Mutation review of a nanobody against a thioredoxin-like fold domain-containing protein

The target is a thioredoxin-like fold domain-containing protein from unclassified Gammaproteobacteria.

Target sequence: MHIRFVKKIKADGNPCRKCIEVEQRLKDAGLLSRIDQIVIADETDLQSEGMRLAREYKVETAPFFIVENDAGETMVYTIFLKFLKEVLQPELTQKHHVSS

Starting nanobody, numbered sequentially along the chain: QVQLQESGGGLVQAGGSLRLSCKASGITISDYIMTWYRQAPGKERELVALIDSSGFTFTVDSVKGRFTISRDNVQNTVYLEMNNLKPEDTAVYYCNAVNFDTGLNYWGQGTQVTVSS

The two are predicted to dock like this:
Amino acid sequence: MHIRFVKKIKADGNPCRKCIEVEQRLKDAGLLSRIDQIVIADETDLQSEGMRLAREYKVETAPFFIVENDAGETMVYTIFLKFLKEVLQPELTQKHHVSS
Amino acid sequence: QVQLQESGGGLVQAGGSLRLSCKASGITISDYIMTWYRQAPGKERELVALIDSSGFTFTVDSVKGRFTISRDNVQNTVYLEMNNLKPEDTAVYYCNAVNFDTGLNYWGQGTQVTVSS
């Protein structure tokens, strides 16, 4: 399983506030290490990797998560707590010994 | 004025149980992600459990199966039911309310939980 966390820099150059809070919550829960790649969607640069991913997956909000399973199937999560419930919580339950 | 008031902490023997309460005023808890944090002496504050506006819950692995977060929207109160307590659960427990869309973020003063071996 491969997890990309896409964060936004707004057109005014300021970080997306929701992105900051979601990242902090992942850190506080010891889950930031479960993210394989952090990708930046820079609204001042439409060629940035995160902006390209947002267009590819037709995502209009930030942050979002792109989850690829071992079969190559891709799921996109725009709601943090749904991502926790559907992606991270089942994996933690199955492994029982995953630590920060 | 927003206030989060924790209660229910205390001294308990290992293997025992406690139920923490967080009574909110000045906000409606169903509009927030409600979270329990804890901080042991000399350690960083860590997230323990959360409940969102839709009632989805998440608990960290170290307390999974032992702690349960819940809420009562009528009483505007969030609970943490703690079972099979261990000495490593000793900490100050804090209630937090955050709305990701507005950025509003409120903290309680904390309640002490002490688990003796």
């Amino acid at each position: 399983m491969h997890i990309r966390f896409v964060k936004k820099i707004k057109a005014d150059g300021n970080p997306c506030r929701k992105c900051i809070e979601v990242e902090q919550r992942l850190k506080d829960a010891g889950l930031l290490s479960r993210i394989d790649q952090i990708v930046i969607a820079d609204e001042t640069d439409l060629q940035s990797e995160g902006m390209r991913l947002a267009r590819e997956y037709k995502v209009e909000t930030a942050p979002f998560f792109i989850v690829e399973n071992d079969a190559g199937e891709t799921m996109v999560y725009t709601i943090f707590l749904k991502f926790l419930k559907e992606v991270l919580q089942p994996e933690l339950t199955q492994k029982h010994h995953v630590s920060s | 004025q927003v206030q989060l008031q924790e209660s229910g902490g205390g001294l308990v023997q290992a293997g025992g149980s406690l139920r923490l309460s967080c009574k909110a005023s000045g906000i409606t808890i169903s509009d927030y992600i409600m979270t329990w944090y804890r901080q042991a002496p000399g350690k960083e504050r860590e997230l323990v459990a959360l409940i969102d506006s839709s009632g989805f819950t998440f608990t960290v692995d170290s307390v999974k199966g032992r702690f349960t977060i819940s809420r009562d929207n009528v009483q505007n109160t969030v609970y943490l039911e703690m079972n099979n307590l261990k000495p490593e659960d000793t900490a100050v427990y804090y209630c937090n309310a955050v709305n990701f869309d507005t950025g509003l973020n409120y903290w309680g003063q904390g309640t002490q939980v002490t688990v003796s071996s």

All structures are computed, and every effect on binding described here comes from calculation rather than experiment.

Round 1 makes D52V+N96H in the binder. Asp52 in CDR2 rests against target Leu81, and Asn96 in CDR3 hydrogen-bonds to target Arg25. Of the two, the starting design and the variant, the better predicted binder is by far the starting design, which remains the incumbent. The variant cannot be placed reliably on the target, so there are no contacts to explain the loss.

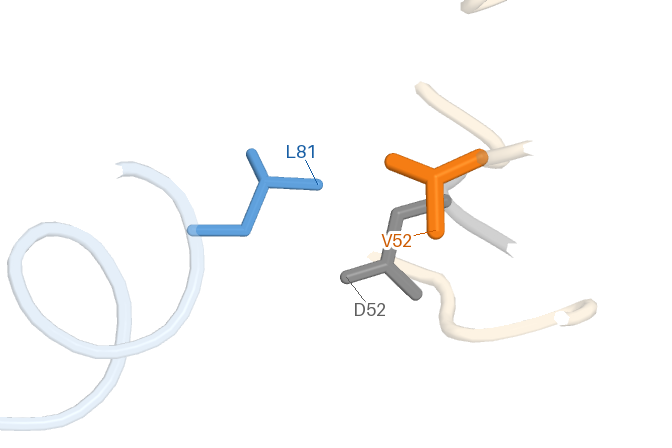
D52V beside target Leu81, with the old side chain in gray, the new one in orange and the target in blue. Only one of the repeated predictions is pictured each time, with dashes for its possible hydrogen bonds; the text follows the consensus of the predictions, so the two can differ.

Round 2 tries F100L in CDR3, where Phe100 lies against target Lys18, Glu21, Val22, Arg25 and Phe80. Predicted binding under F100L is greatly improved, and the variant becomes the incumbent. Leu100 keeps only Lys18, Glu21 and Phe80 as partners. Since the gain comes with less contact, the ring may have been too bulky for this largely charged helical surface.

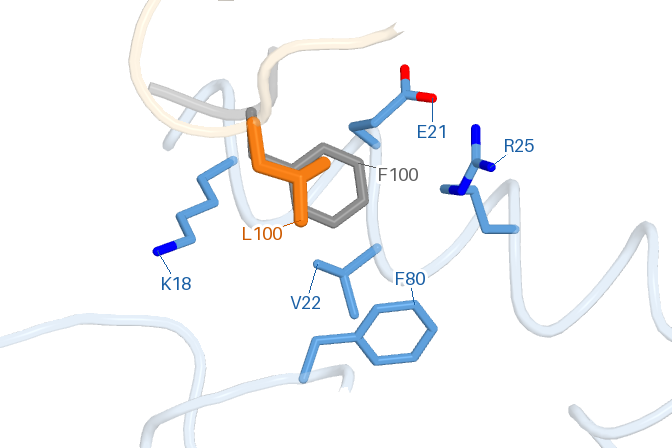
F100L with target Lys18, Glu21, Val22, Arg25 and Phe80.

Round 3 adds T57D+V98L. Binder Thr57 grazes target Gln89, while Val98 touches target Glu21. Under this pair, modelled affinity goes up, and both mutations are carried forward. Asp57 forms a salt bridge with target Lys85, and Leu98 spans Glu21 and Arg25, although binder Thr35 loses its hydrogen bond to Arg25. Leucine's longer reach plausibly covers the aliphatic stems of those charged residues, but its share is not isolated.

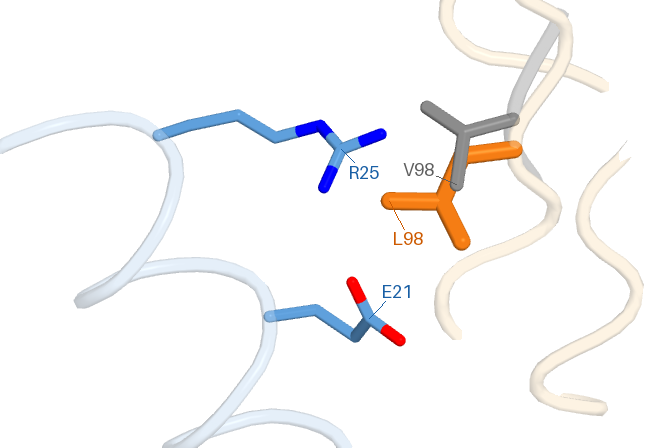
V98L with target Glu21 and Arg25.

Round 4 tests F56S+F58L in CDR2. Phe56 covers target Leu81, Lys82 and Lys85, and Phe58 sits among target Leu31, Leu84 and Gln89. Introducing the pair is predicted to lower binding sharply, so the incumbent stays. Ser56 retains only Lys85, Leu58 no longer reaches Leu31, and the Asp57 salt bridge disappears. Reduced nonpolar coverage is a likely cause.

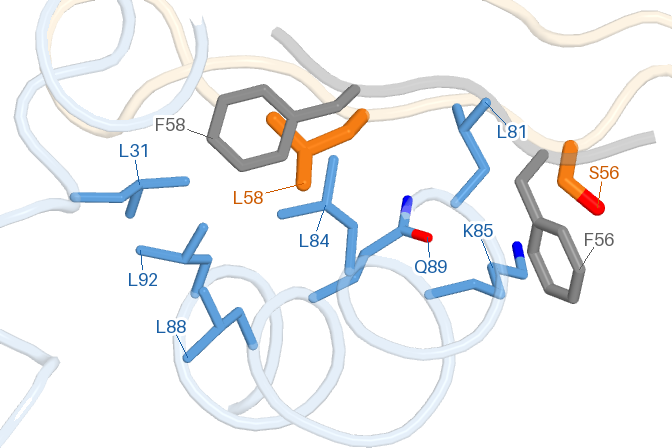
F56S+F58L with target residues including Leu31, Leu81, Leu84, Lys85 and Gln89.

Round 5 combines I33L+S54G+F56L. Binder Ile33 touches target Leu81, Ser54 has no lasting target contact, and Phe56 covers Leu81, Lys82 and Lys85. Owing to these mutations, the modelled complex strengthens, and the variant takes over as incumbent. Leu56 keeps the ring's partners, Leu33 only brushes the target, and Gly54 stays clear of it. New hydrogen bonds join the binder's Asp57 backbone to Lys85 and its Asp61 to target Gln89. CDR2 may settle more closely, though no single mutation can be credited.

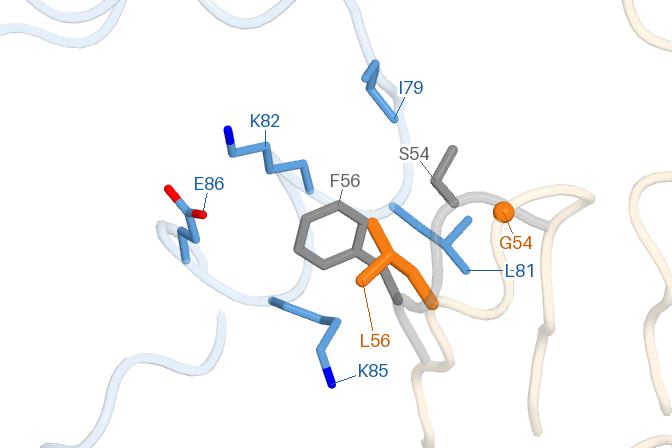
S54G+F56L with target Ile79, Leu81, Lys82, Lys85 and Glu86.

Round 6 makes T35S+L56I+N105S. Binder Thr35 grazes target Arg25, Asn105 grazes Glu21 and Arg25, and Leu56 lies over Leu81, Lys82 and Lys85. Given these mutations, the model expects essentially unaltered binding, and the incumbent is kept. Neither serine holds a target contact. Ile56 touches only Leu81, which binder Leu33 now also meets. The light contacts at 35 and 105 appear dispensable.

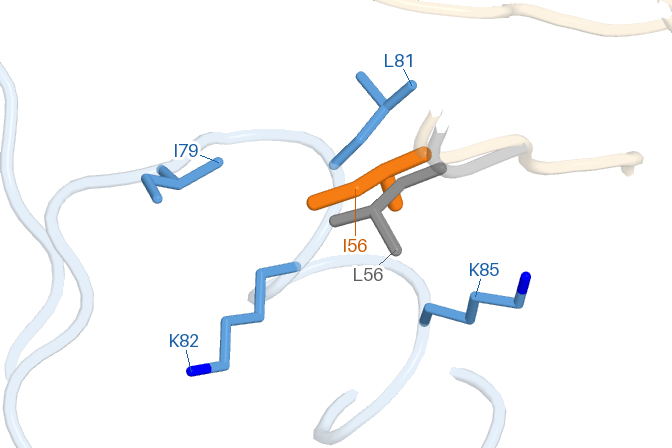
L56I with target Ile79, Leu81, Lys82 and Lys85.

Round 7 tries L50I+T59A. Binder Leu50 leans on target Leu81, and Thr59 hydrogen-bonds through its backbone to target Gln89. Between incumbent and variant, neither is clearly the better predicted binder, so nothing is carried forward. Both interactions survive, probably because isoleucine offers similar nonpolar bulk and a backbone bond does not need the threonine side chain.

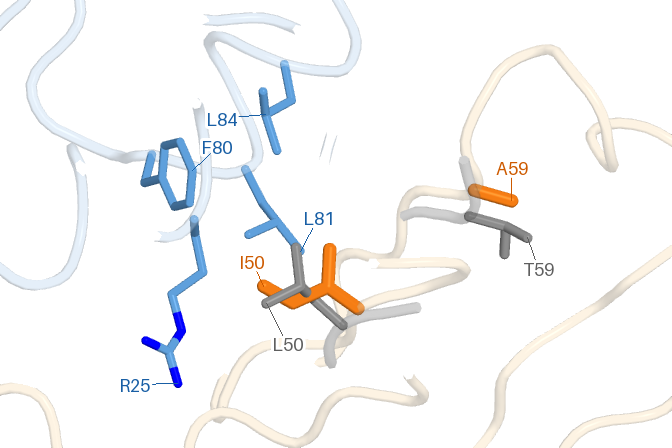
L50I+T59A with target Arg25, Phe80, Leu81 and Leu84.

Round 8 tests D52L+F58M. Binder Asp52 adjoins target Leu81, and Phe58 contacts Leu31, Leu84 and Gln89. Computed binding under the pair is severely impaired, and the incumbent stands. No dependable bound arrangement emerges, which leaves the cause open. As in round 1, a hydrophobic residue replaces Asp52, hinting that the aspartate matters beyond its contact with Leu81.

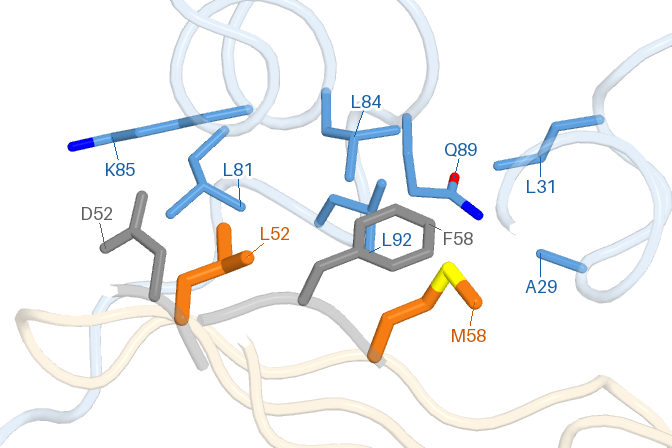
D52L+F58M with target residues including Leu31, Leu81, Leu84 and Gln89.

Round 9 introduces L50N+N96E. Binder Leu50 touches target Leu81, and Asn96 hydrogen-bonds to target Arg25. Under these mutations, predicted affinity goes down, and the variant is dropped. Glu96 makes a salt bridge with Arg25 and Asn50 still meets Leu81, but binder Leu56 loses target Lys85. A polar amide against leucine may cost more than the new charge pair returns.

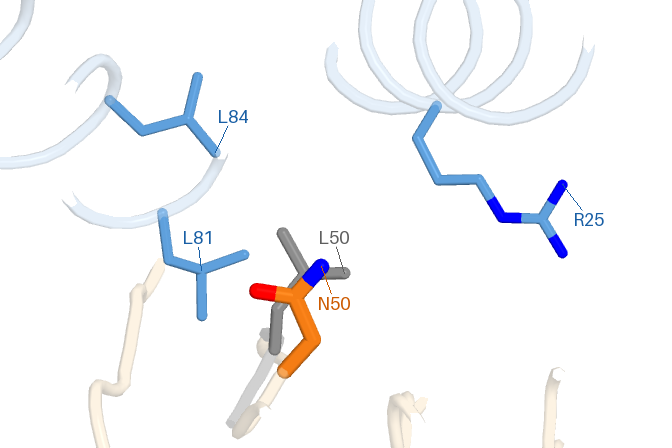
L50N with target Arg25, Leu81 and Leu84.

Round 10 makes D57F+F58I+L100D. Binder Asp57 holds target Lys85 by a salt bridge and a backbone hydrogen bond, Phe58 contacts Leu31, Leu84 and Gln89, and Leu100 now rests on Lys18. Introducing the set is expected to lower binding, so it is not adopted. Phe57 merely skims the target, Ile58 trades Leu31 for Lys85, and Asp100 makes a backbone hydrogen bond to Lys18. Losing Leu31, along with the bond from binder Asp61 to Gln89, may outweigh new contacts elsewhere in CDR3.

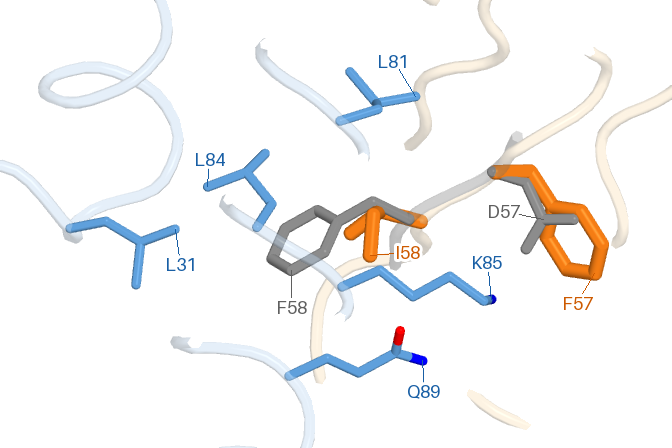
D57F+F58I with target Leu31, Leu81, Leu84, Lys85 and Gln89.

Round 11 combines L56I+F58Y+L98R. Binder Leu56 covers target Leu81, Lys82 and Lys85, Phe58 meets Leu31, Leu84 and Gln89, and Leu98 spans Glu21 and Arg25. Owing to these changes, the computed complex weakens markedly, and the incumbent remains. Ile56 loses Lys85, Tyr58 keeps the same neighbors, and Arg98 pairs with Glu21 but sits close to the positive Arg25. Because L56I is tolerated in round 6, suspicion falls on that repulsion or on a tyrosine hydroxyl among leucines.

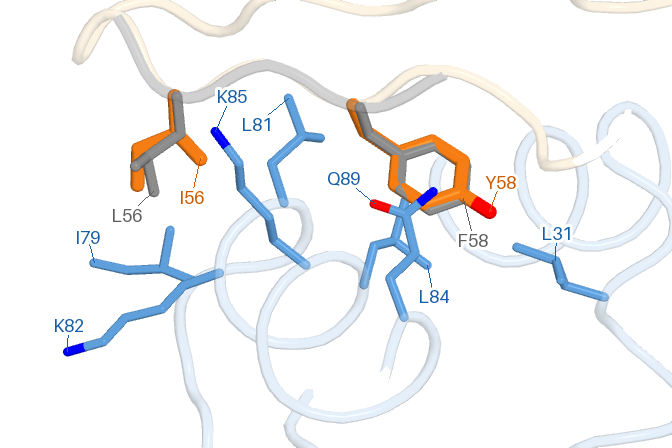
L56I+F58Y with target residues including Leu31, Leu81, Lys82, Leu84 and Gln89.

Round 12 tries D52M+L100P+N105I. Binder Asp52 touches target Leu81, Leu100 touches Lys18, and Asn105 brushes Glu21 and Arg25. Given this set, the model expects greatly diminished binding, and the variant is set aside. Its placement is too uncertain to read contacts from. Removing Asp52 is again a candidate cause, although proline could also distort CDR3.

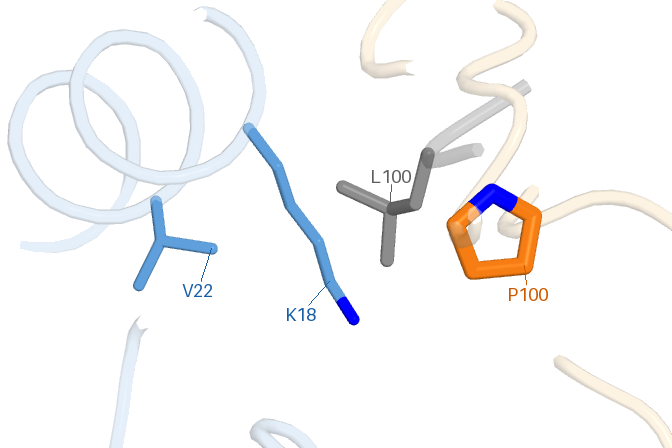
L100P with target Lys18 and Val22.

Round 13 tests F58R+G103L. Binder Phe58 sits among target Leu31, Leu84 and Gln89, while Gly103 just reaches Arg17 and Glu21. Of the two designs, the incumbent is the better predicted binder by a wide margin. Arg58 hydrogen-bonds to the target backbone at Leu84 and Leu88 but leaves Leu31, and Leu103 lies against Arg17 and Lys18. Binder Thr59 and Asp61 both lose their bonds to Gln89, suggesting that a charge at 58 unsettles this patch.

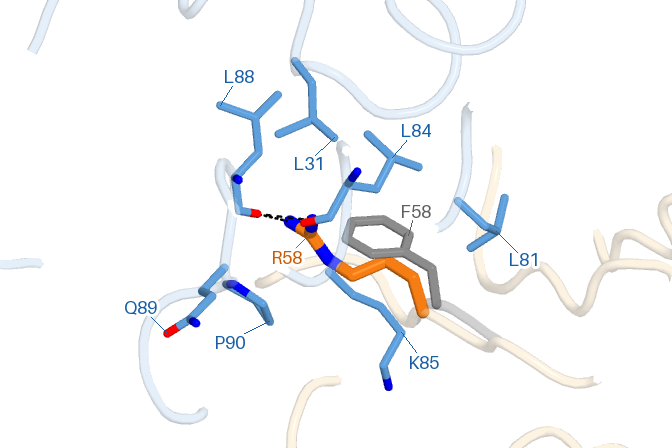
F58R with target residues including Leu31, Leu84, Leu88, Gln89 and Pro90.

Round 14 makes L56V alone, at the binder leucine covering target Leu81, Lys82 and Lys85. Predicted binding under L56V is about preserved, and the incumbent is retained. Val56 gives up Lys85 but keeps the others, and binder Leu33 closes on Leu81. A smaller aliphatic side chain seems sufficient here.

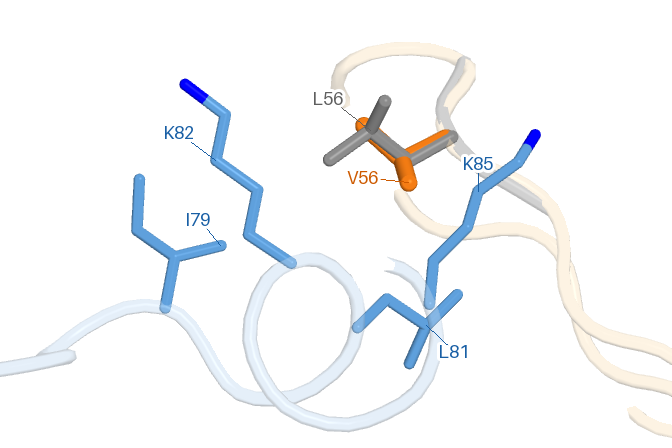
L56V with target Ile79, Leu81, Lys82 and Lys85.

Round 15 isolates T35S in CDR1, where Thr35 lightly touches target Arg25. Under T35S, modelled affinity holds roughly steady, and the incumbent stays. Ser35 has no persistent target contact, and binder Leu47 loses touch with Arg25, so both contacts probably contribute little.

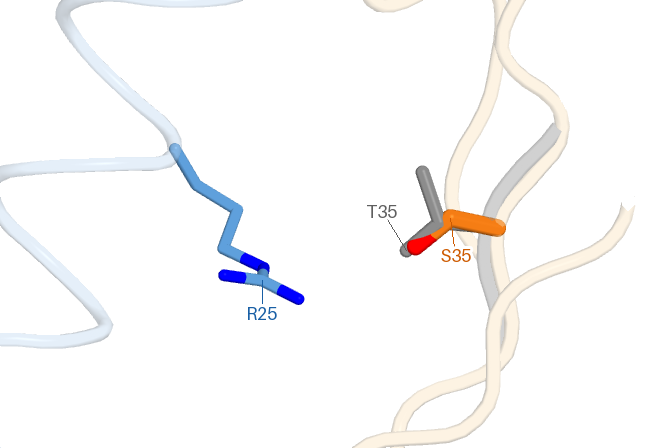
T35S with target Arg25.

Round 16 tries D57G. Binder Asp57 engages target Lys85 through both its carboxylate and its backbone. Introducing glycine is predicted to leave binding essentially intact, and the incumbent is unchanged. The salt bridge goes while the backbone hydrogen bond persists. The charge pair thus seems to add little, which points toward V98L as the likelier source of the gain in round 3.

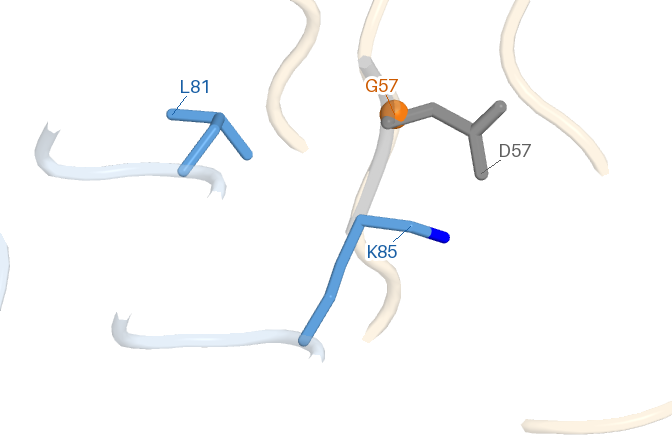
D57G with target Leu81 and Lys85.

Round 17 combines L50P+L98W+N105D. Binder Leu50 rests on target Leu81, Leu98 spans Glu21 and Arg25, and Asn105 grazes that same pair. Owing to these mutations, the modelled complex weakens greatly, and none is kept. Pro50 and Trp98 retain their partners, but Asp105 brings negative charge near Glu21, and binder Thr59 loses its bond to target Gln89. Repulsion, a strand strained by proline and crowding by tryptophan are all plausible causes.

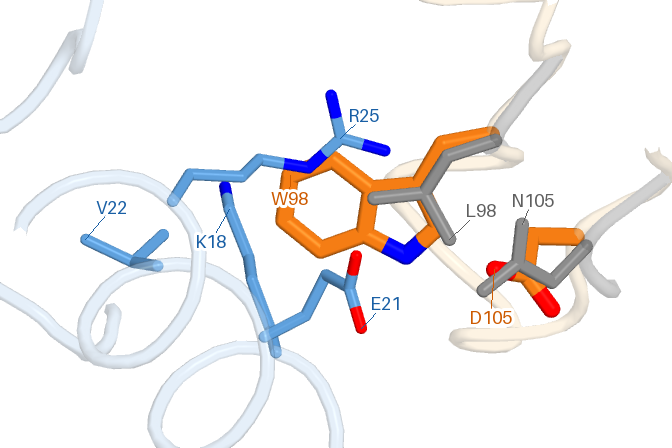
L98W+N105D with target Lys18, Glu21, Val22 and Arg25.

Round 18 makes D57P+T59S+L98F. Binder Asp57 bonds to target Lys85, the Thr59 backbone bonds to Gln89, and Leu98 lies across Glu21 and Arg25. Given these mutations, the model expects diminished binding, and the incumbent holds. Both backbone bonds and the contacts at 98 persist. Only the apparently dispensable salt bridge is lost, so the contacts do not explain the drop. Proline's rigidity or the ring's bulk may be responsible.

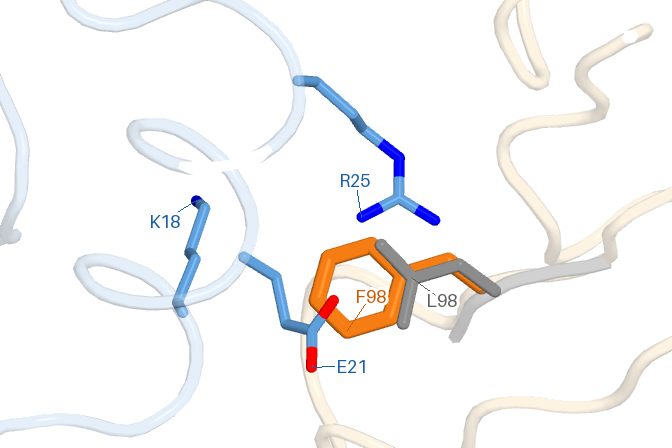
L98F with target Lys18, Glu21 and Arg25.

The best design overall is the incumbent from round 5, carrying I33L+S54G+F56L+T57D+V98L+F100L. It is predicted to bind far better than the starting nanobody, and its interface is modelled with confidence.

Final sequence: QVQLQESGGGLVQAGGSLRLSCKASGITISDYLMTWYRQAPGKERELVALIDSGGLDFTVDSVKGRFTISRDNVQNTVYLEMNNLKPEDTAVYYCNALNLDTGLNYWGQGTQVTVSS

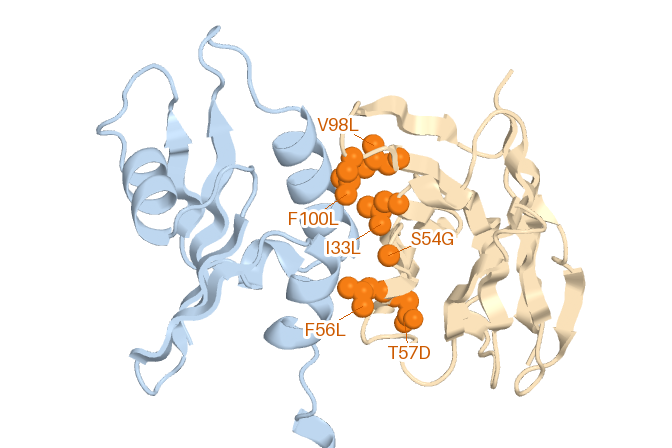
The whole final complex, with the target in pale blue, the binder in pale orange and the side chains that differ from the start as orange spheres.

The predictions favor a binder whose CDR2 lays nonpolar side chains over target Leu31, Leu81 and Leu84. That means phenylalanine at 58, leucine or isoleucine at 50, and a modest aliphatic residue at 56. Every variant replacing Phe58 fares worse, and every variant replacing Asp52 with a hydrophobic residue lacks a reliable pose. Both are worth keeping, although neither is mutated alone. Binder positions 57 and 59 bond to target Lys85 and Gln89 through the backbone and tolerate glycine and alanine, respectively.

Against the target helix bearing Lys18, Glu21 and Arg25, the predictions favor leucine at binder positions 98 and 100, with F100L the only gain traced to a single mutation, and Asn96 stays as a hydrogen-bond partner for Arg25. The binder's framework also contacts the target, though it goes untested: Tyr37 and Leu47 meet Asp28, Val60 meets Ala29, and Asp61 and Lys64 meet Gln89. On the weaker evidence of combined mutations, the choices to avoid are aromatics or arginine at 98, asparagine at 50, aspartate at 105, and proline at 50, 57 or 100. An added salt bridge is not, by itself, a reason to expect tighter binding.